The target, a lipoprotein from Flavobacteriaceae: MKLFIFIISLILNVNSCTDSNINEDAITVEYSAISRGSYKHISINKKEVTFQKNRNSKALIKPCSDKKWSTIYNILKTIDIPDIPNLKAPSDKRMYDAAAIAKLKITYQDSIYESQSFDHGNPPQEIAELVKEILSITENIE

The starting binder, a nanobody (VHH): QVQLQESGGGLVQAGGSLRLSCAASGSGFNFSRAGWYRQAPGKQREFVAISRPGSTEYAGSVKGRFTISRDNAKNTVYLQMNSLEPEDTAVYYCNVVDLVLDYWGQGTQVTVSA

The site centred on target residues Leu76 to Pro82, where a short loop carrying Ile79 and Asp80 joined helical segments. Binder Arg33 in CDR1 and Arg52 in CDR2 formed salt bridges with target Asp80. In CDR3, Leu99 and Val100 lay against a hydrophobic patch that included target Ile22, Leu76, Ile81 and Tyr108. Numbering is sequential along each chain and follows no antibody scheme.

All structures and changes in binding were computed, not measured. Each variant was built on and compared with the best design so far, called the template.

The Leu101Tyr variant gave a loss in predicted affinity. In the template, this CDR3 leucine rested against target Asn21 and Ile22. Tyrosine is longer, flatter and tipped with a hydroxyl, so it may have fitted that loop less well, although the variant could not be placed reliably enough to tell.

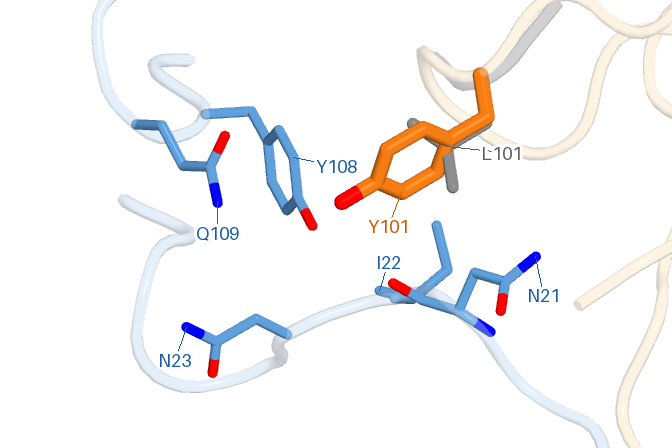
Leu101Tyr laid onto the template's pose near target Asn21, Ile22, Asn23, Tyr108 and Gln109, with the old side chain gray, the new one orange and target residues blue. These views use one predicted model apiece and draw its polar contacts as dashes; the description keeps to bonds found in a majority of the models.

Arg52Gly/Tyr103Glu seemed to hurt predicted binding badly, and left the binder's position uncertain. Glycine removed the CDR2 side chain that had paired with target Asp80, while glutamate put a negative charge where the CDR3 tyrosine had only grazed target Asn21. The missing salt bridge was the more obvious suspect, but either mutation could have contributed.

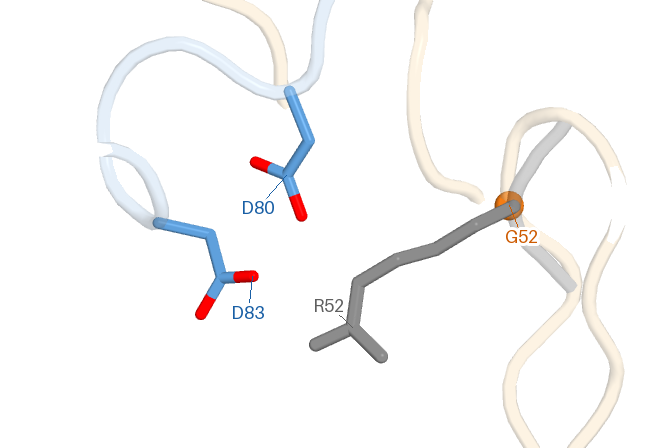
Arg52Gly laid onto the template's pose, with target Asp80 and Asp83.

When it came to Arg52Tyr, modelled binding to the target got worse. No dependable complex emerged, but tyrosine could not have reproduced the arginine's salt bridge with target Asp80. Because this lone mutation kept a large side chain, it suggested that the position needed positive charge as well as bulk.

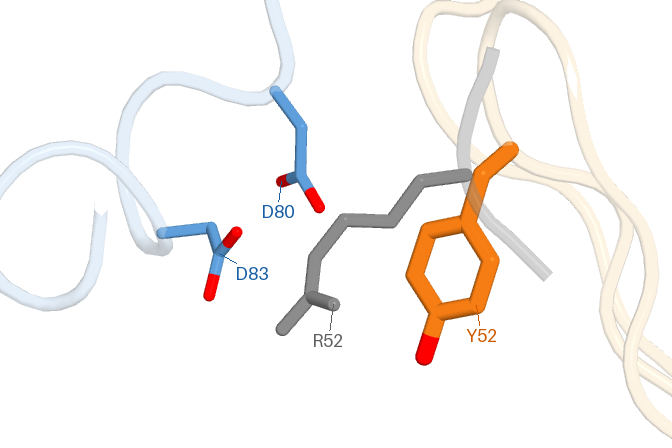
Arg52Tyr beside target Asp80 and Asp83.

Arg52Gln/Leu99Ile led to a large loss in predicted affinity. Glutamine could still form hydrogen bonds but offered target Asp80 no countercharge. Binder Leu99 had nestled among target Ile22, Ile27, Leu76 and Ile81, where isoleucine, which branches closer to the backbone, might have fitted poorly. The variant had no trustworthy placement, and the two effects could not be separated.

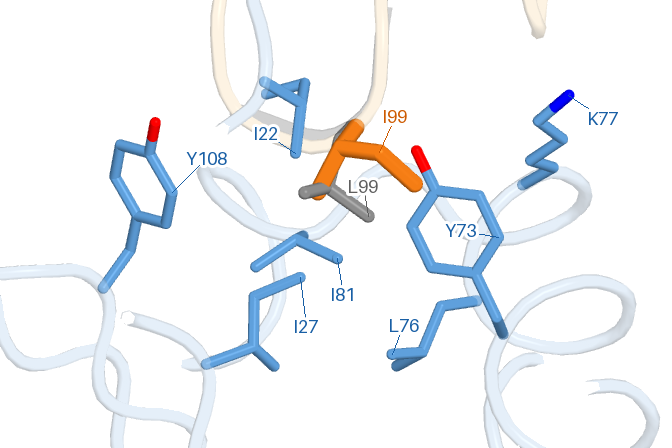
Leu99Ile among target Ile22, Ile27, Tyr73, Leu76, Lys77, Ile81 and Tyr108.

Tyr103Phe seemed not to matter for predicted binding. Removing the hydroxyl ended this CDR3 residue's faint contact with target Asn21, and a backbone hydrogen bond from binder Gln1 to the same asparagine also disappeared. Neither interaction appeared to carry much weight, and the starting design remained the template.

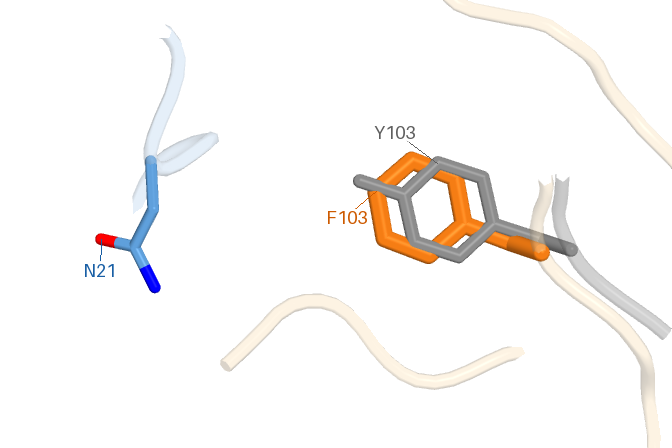
Tyr103Phe beside target Asn21.

With Gly54Phe, computed binding got better. The CDR2 glycine had made no lasting contact, whereas the phenylalanine lay against target Gln125 and Glu126 in a helix. Even polar side chains have carbon stretches that a ring can cover, and this added surface probably explained the gain, which came despite loss of the hydrogen bond from binder Gln1 to target Asn21. The mutation was carried forward.

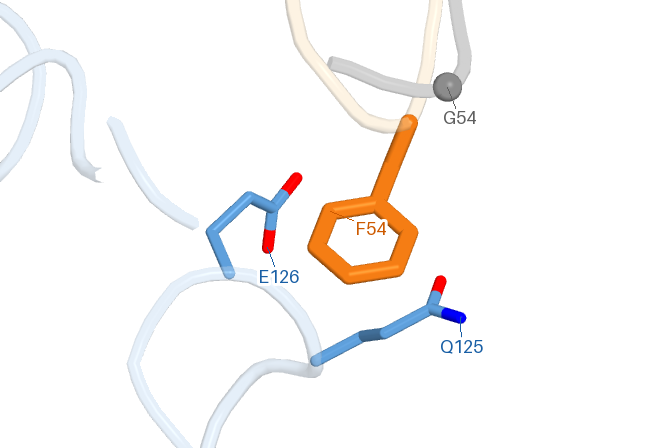
Gly54Phe with target Gln125 and Glu126.

The Ser32Asp/Val100Ser variant showed a steep drop in predicted affinity and could not be positioned with confidence. In CDR1, Ser32 had touched target Ile79 and hydrogen-bonded to its backbone, while CDR3 Val100 had contacted target Ile81, Tyr108 and Tyr113. Aspartate may have been repelled by nearby target Asp80, and a small, polar serine was probably a poor partner for the hydrophobic patch.

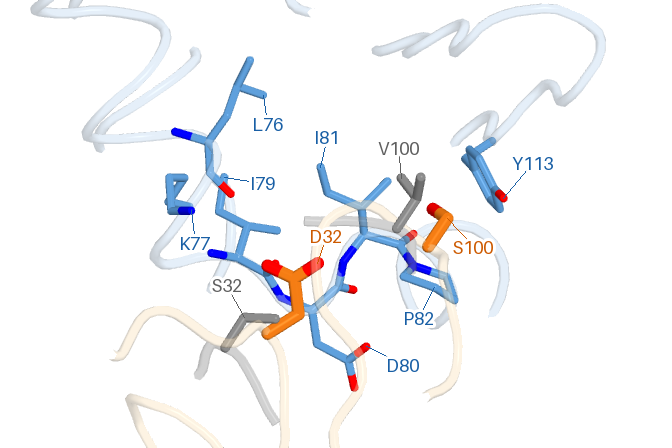
Ser32Asp/Val100Ser laid onto the template's pose, with target Leu76, Lys77, Ile79, Asp80, Ile81, Pro82 and Tyr113.

Phe29His/Arg33Phe, both in CDR1, appeared to weaken modelled binding greatly. Phe29 had brushed target Lys77, and histidine found no stable partner. Phe33 lay against target Thr78, Ile79 and Asp80 but could not retain the arginine's salt bridge. The binder shifted: its Ser32 hydrogen bond moved from the backbone of target Ile79 to that of Lys77, its Pro53 and Phe54 met target Thr78, and its Arg52 stopped packing against target Asp80. The new contacts apparently did not make up for those lost.

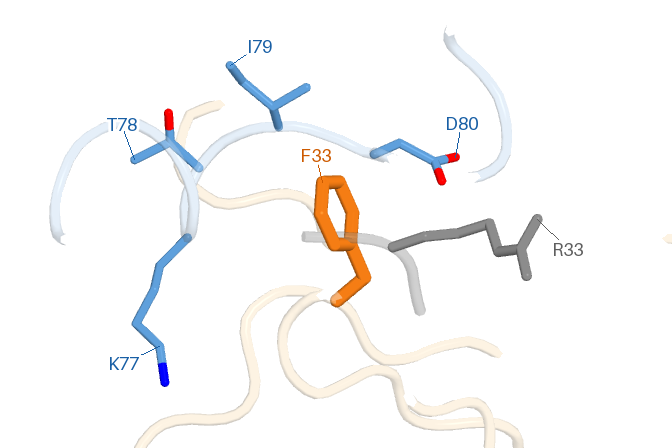
Arg33Phe with target Lys77, Thr78, Ile79 and Asp80.

As for Gly28Asp/Ser32Pro, predicted binding improved. In CDR1, Gly28 had skimmed target Lys77, and aspartate made no persistent contact. Pro32 gave up the serine's hydrogen bond but lay along target Lys77, Thr78, Ile79 and Asp80. Elsewhere, binder Val97 reached target Asp80, binder Leu99 gained target Tyr73 and lost Ile27, and the salt bridge from binder Asp98 to target Lys77 disappeared. Proline's broader contact and stiffer backbone offered a plausible explanation, though neither mutation was tested alone. Both entered the template.

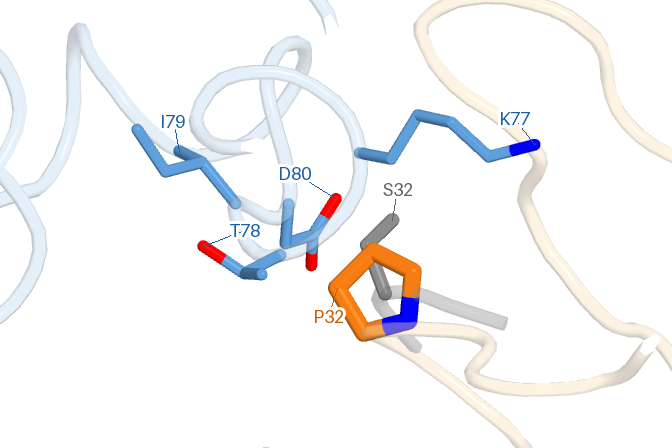
Ser32Pro with target Lys77, Thr78, Ile79 and Asp80.

Pro32Leu/Leu101Ile brought a large loss in computed affinity, with no reliable bound arrangement. Leucine replaced the compact ring that had lain along target Lys77 to Asp80, and isoleucine altered the shape presented to target Asn21 and Ile22. Both positions stayed nonpolar, so shape or backbone constraint probably mattered at one or both.

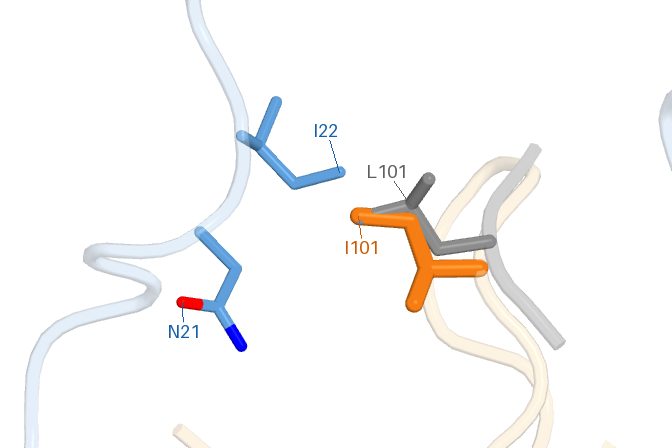
Leu101Ile beside target Asn21 and Ile22.

Phe29Ile seemed to make no difference to predicted binding. Neither side chain held a steady contact with the target in this version of CDR1, which was consistent with a neutral exchange of hydrophobic residues. The template kept Phe29.

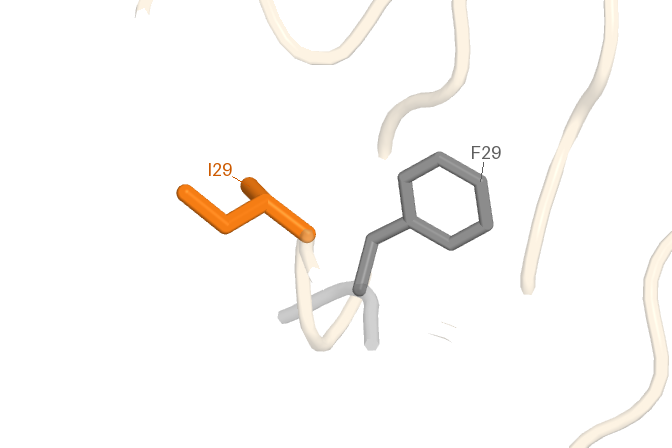
Phe29Ile, with no target residue close enough to be drawn.

In the case of Arg33Gly/Leu99Ser, modelled binding got far worse. Glycine deleted a side chain that had formed a salt bridge with target Asp80. Serine replaced a leucine that by then touched target Ile22, Tyr73, Leu76, Lys77 and Ile81. The variant yielded no convincing complex, plausibly because it gave up a charge pair and a hydrophobic anchor at once.

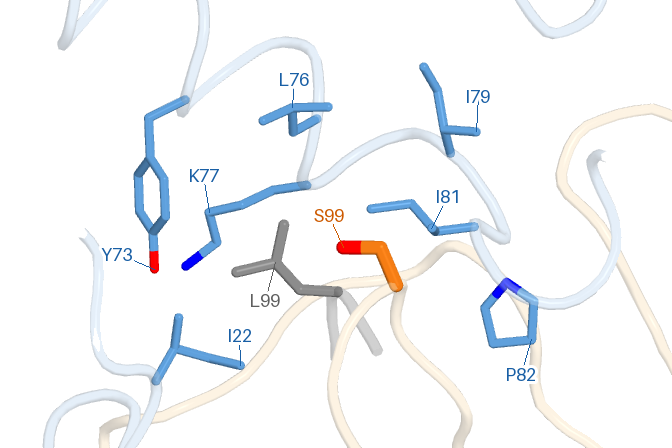
Leu99Ser laid onto the template's pose, with target Ile22, Tyr73, Leu76, Lys77, Ile79, Ile81 and Pro82.

The Phe29Ile/Asn30Pro variant produced a gain in predicted affinity. Ile29 now leaned on target Lys77, where the template's phenylalanine had no regular contact. Asn30 had lightly touched that lysine, and Pro30 made no steady contact. Since Phe29Ile alone had been neutral on the same template, the gain appeared to require the proline, either by itself or together with isoleucine. It may have shaped CDR1 so that its neighbour met the target. Both mutations were kept.

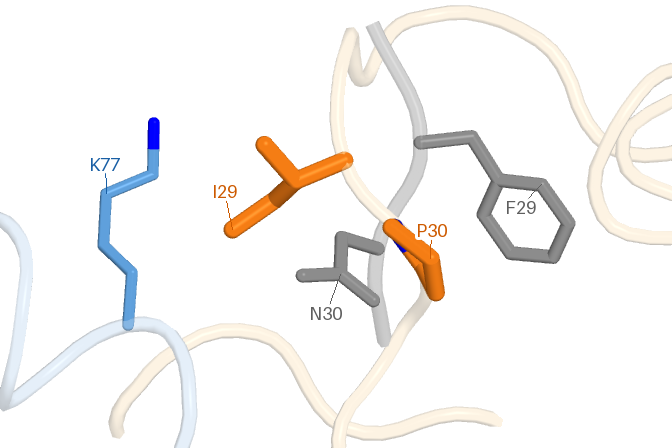
Phe29Ile/Asn30Pro near target Lys77, with the previous binder laid onto the new pose.

Arg33Asn/Leu99Phe seemed to hurt computed binding severely. Asn33 still touched target Asp80, but with a neutral hydrogen bond in place of the salt bridge. Phe99 kept target Ile22, Leu76 and Ile81 and exchanged Tyr73 and Lys77 for Ile27, Ile106 and Tyr108. Binder Tyr103 gained a hydrogen bond to target Asn21, while binder Arg52 and Val97 lost their packing against target Asp80. A weaker hold on that aspartate, an oversized ring in the patch, or both could have outweighed the added contacts.

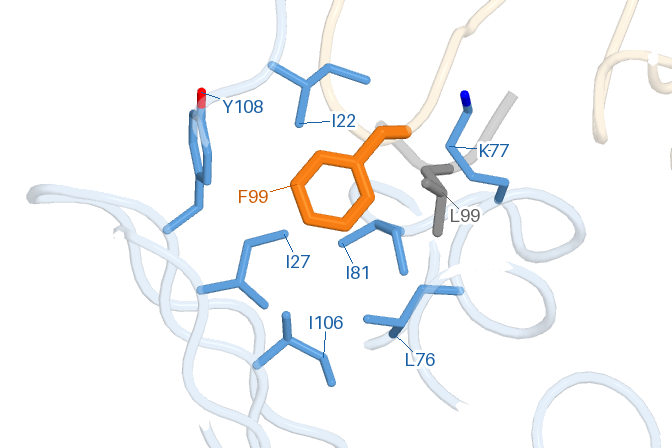
Leu99Phe among target Ile22, Ile27, Leu76, Lys77, Ile81, Ile106 and Tyr108.

When it came to Asp102Glu, predicted binding got worse. The CDR3 aspartate had no consistent target contact, and the longer glutamate only just reached target Pro82. Binder Val97 lost its contact with target Asp80, hinting at a disturbance of the loop, but the contacts did not clearly explain the result.

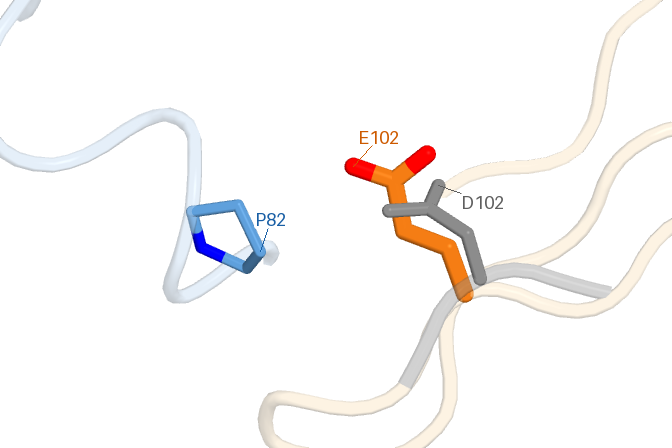
Asp102Glu near target Pro82.

Pro32Phe resulted in a large loss of predicted affinity, and its placement on the target was unresolved. In this template the proline sat against target Thr78, Ile79 and Asp80. As with leucine earlier, a bulkier side chain may have crowded this close approach while also freeing the CDR1 backbone.

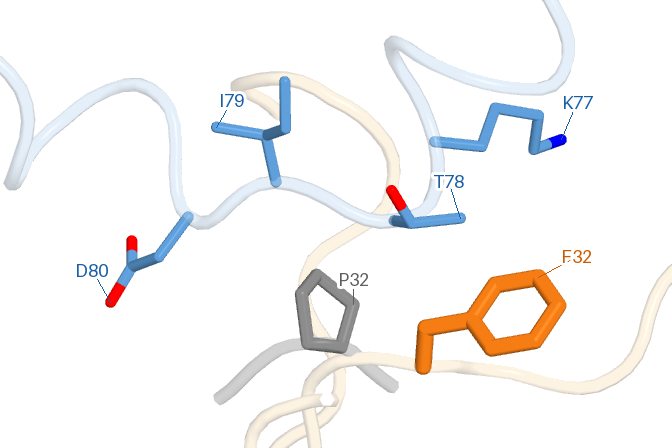
Pro32Phe with target Lys77, Thr78, Ile79 and Asp80.

The best design overall carried Gly28Asp/Phe29Ile/Asn30Pro/Ser32Pro/Gly54Phe. It had a confidently modelled interface and was predicted to bind far better than the starting nanobody.

Its sequence was: QVQLQESGGGLVQAGGSLRLSCAASGSDIPFPRAGWYRQAPGKQREFVAISRPFSTEYAGSVKGRFTISRDNAKNTVYLQMNSLEPEDTAVYYCNVVDLVLDYWGQGTQVTVSA

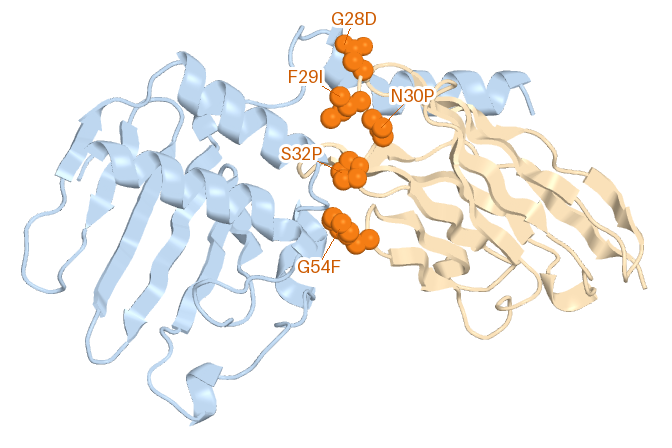
The whole final complex, with the target pale blue, the binder pale orange and the side chains that differ from the start as orange spheres.

Against this target, the predictions favored arginines at binder positions 33 and 52, both paired with target Asp80, with Arg52 also reaching target Asp83 in the final model. They favored aliphatic CDR3 side chains beside those charges: Leu99 and Val100 on the patch around target Ile81, and Leu101 against target Asn21 and Ile22. The gains came around this core, from an aromatic ring at binder position 54 facing target Gln125 and Glu126, and from paired CDR1 mutations that set a compact Pro32 against the target loop and Ile29, next to Pro30, against target Lys77.

The predictions argued against bulk at binder position 32, tyrosine at 52 or 101, and lengthening Asp102. Every variant that removed either arginine or replaced Leu99 or Val100 also fared worse, although most carried a second mutation that could have shared the blame. Overall, they favored keeping the salt bridges and the hydrophobic core while adding contact and rigidity at their edges.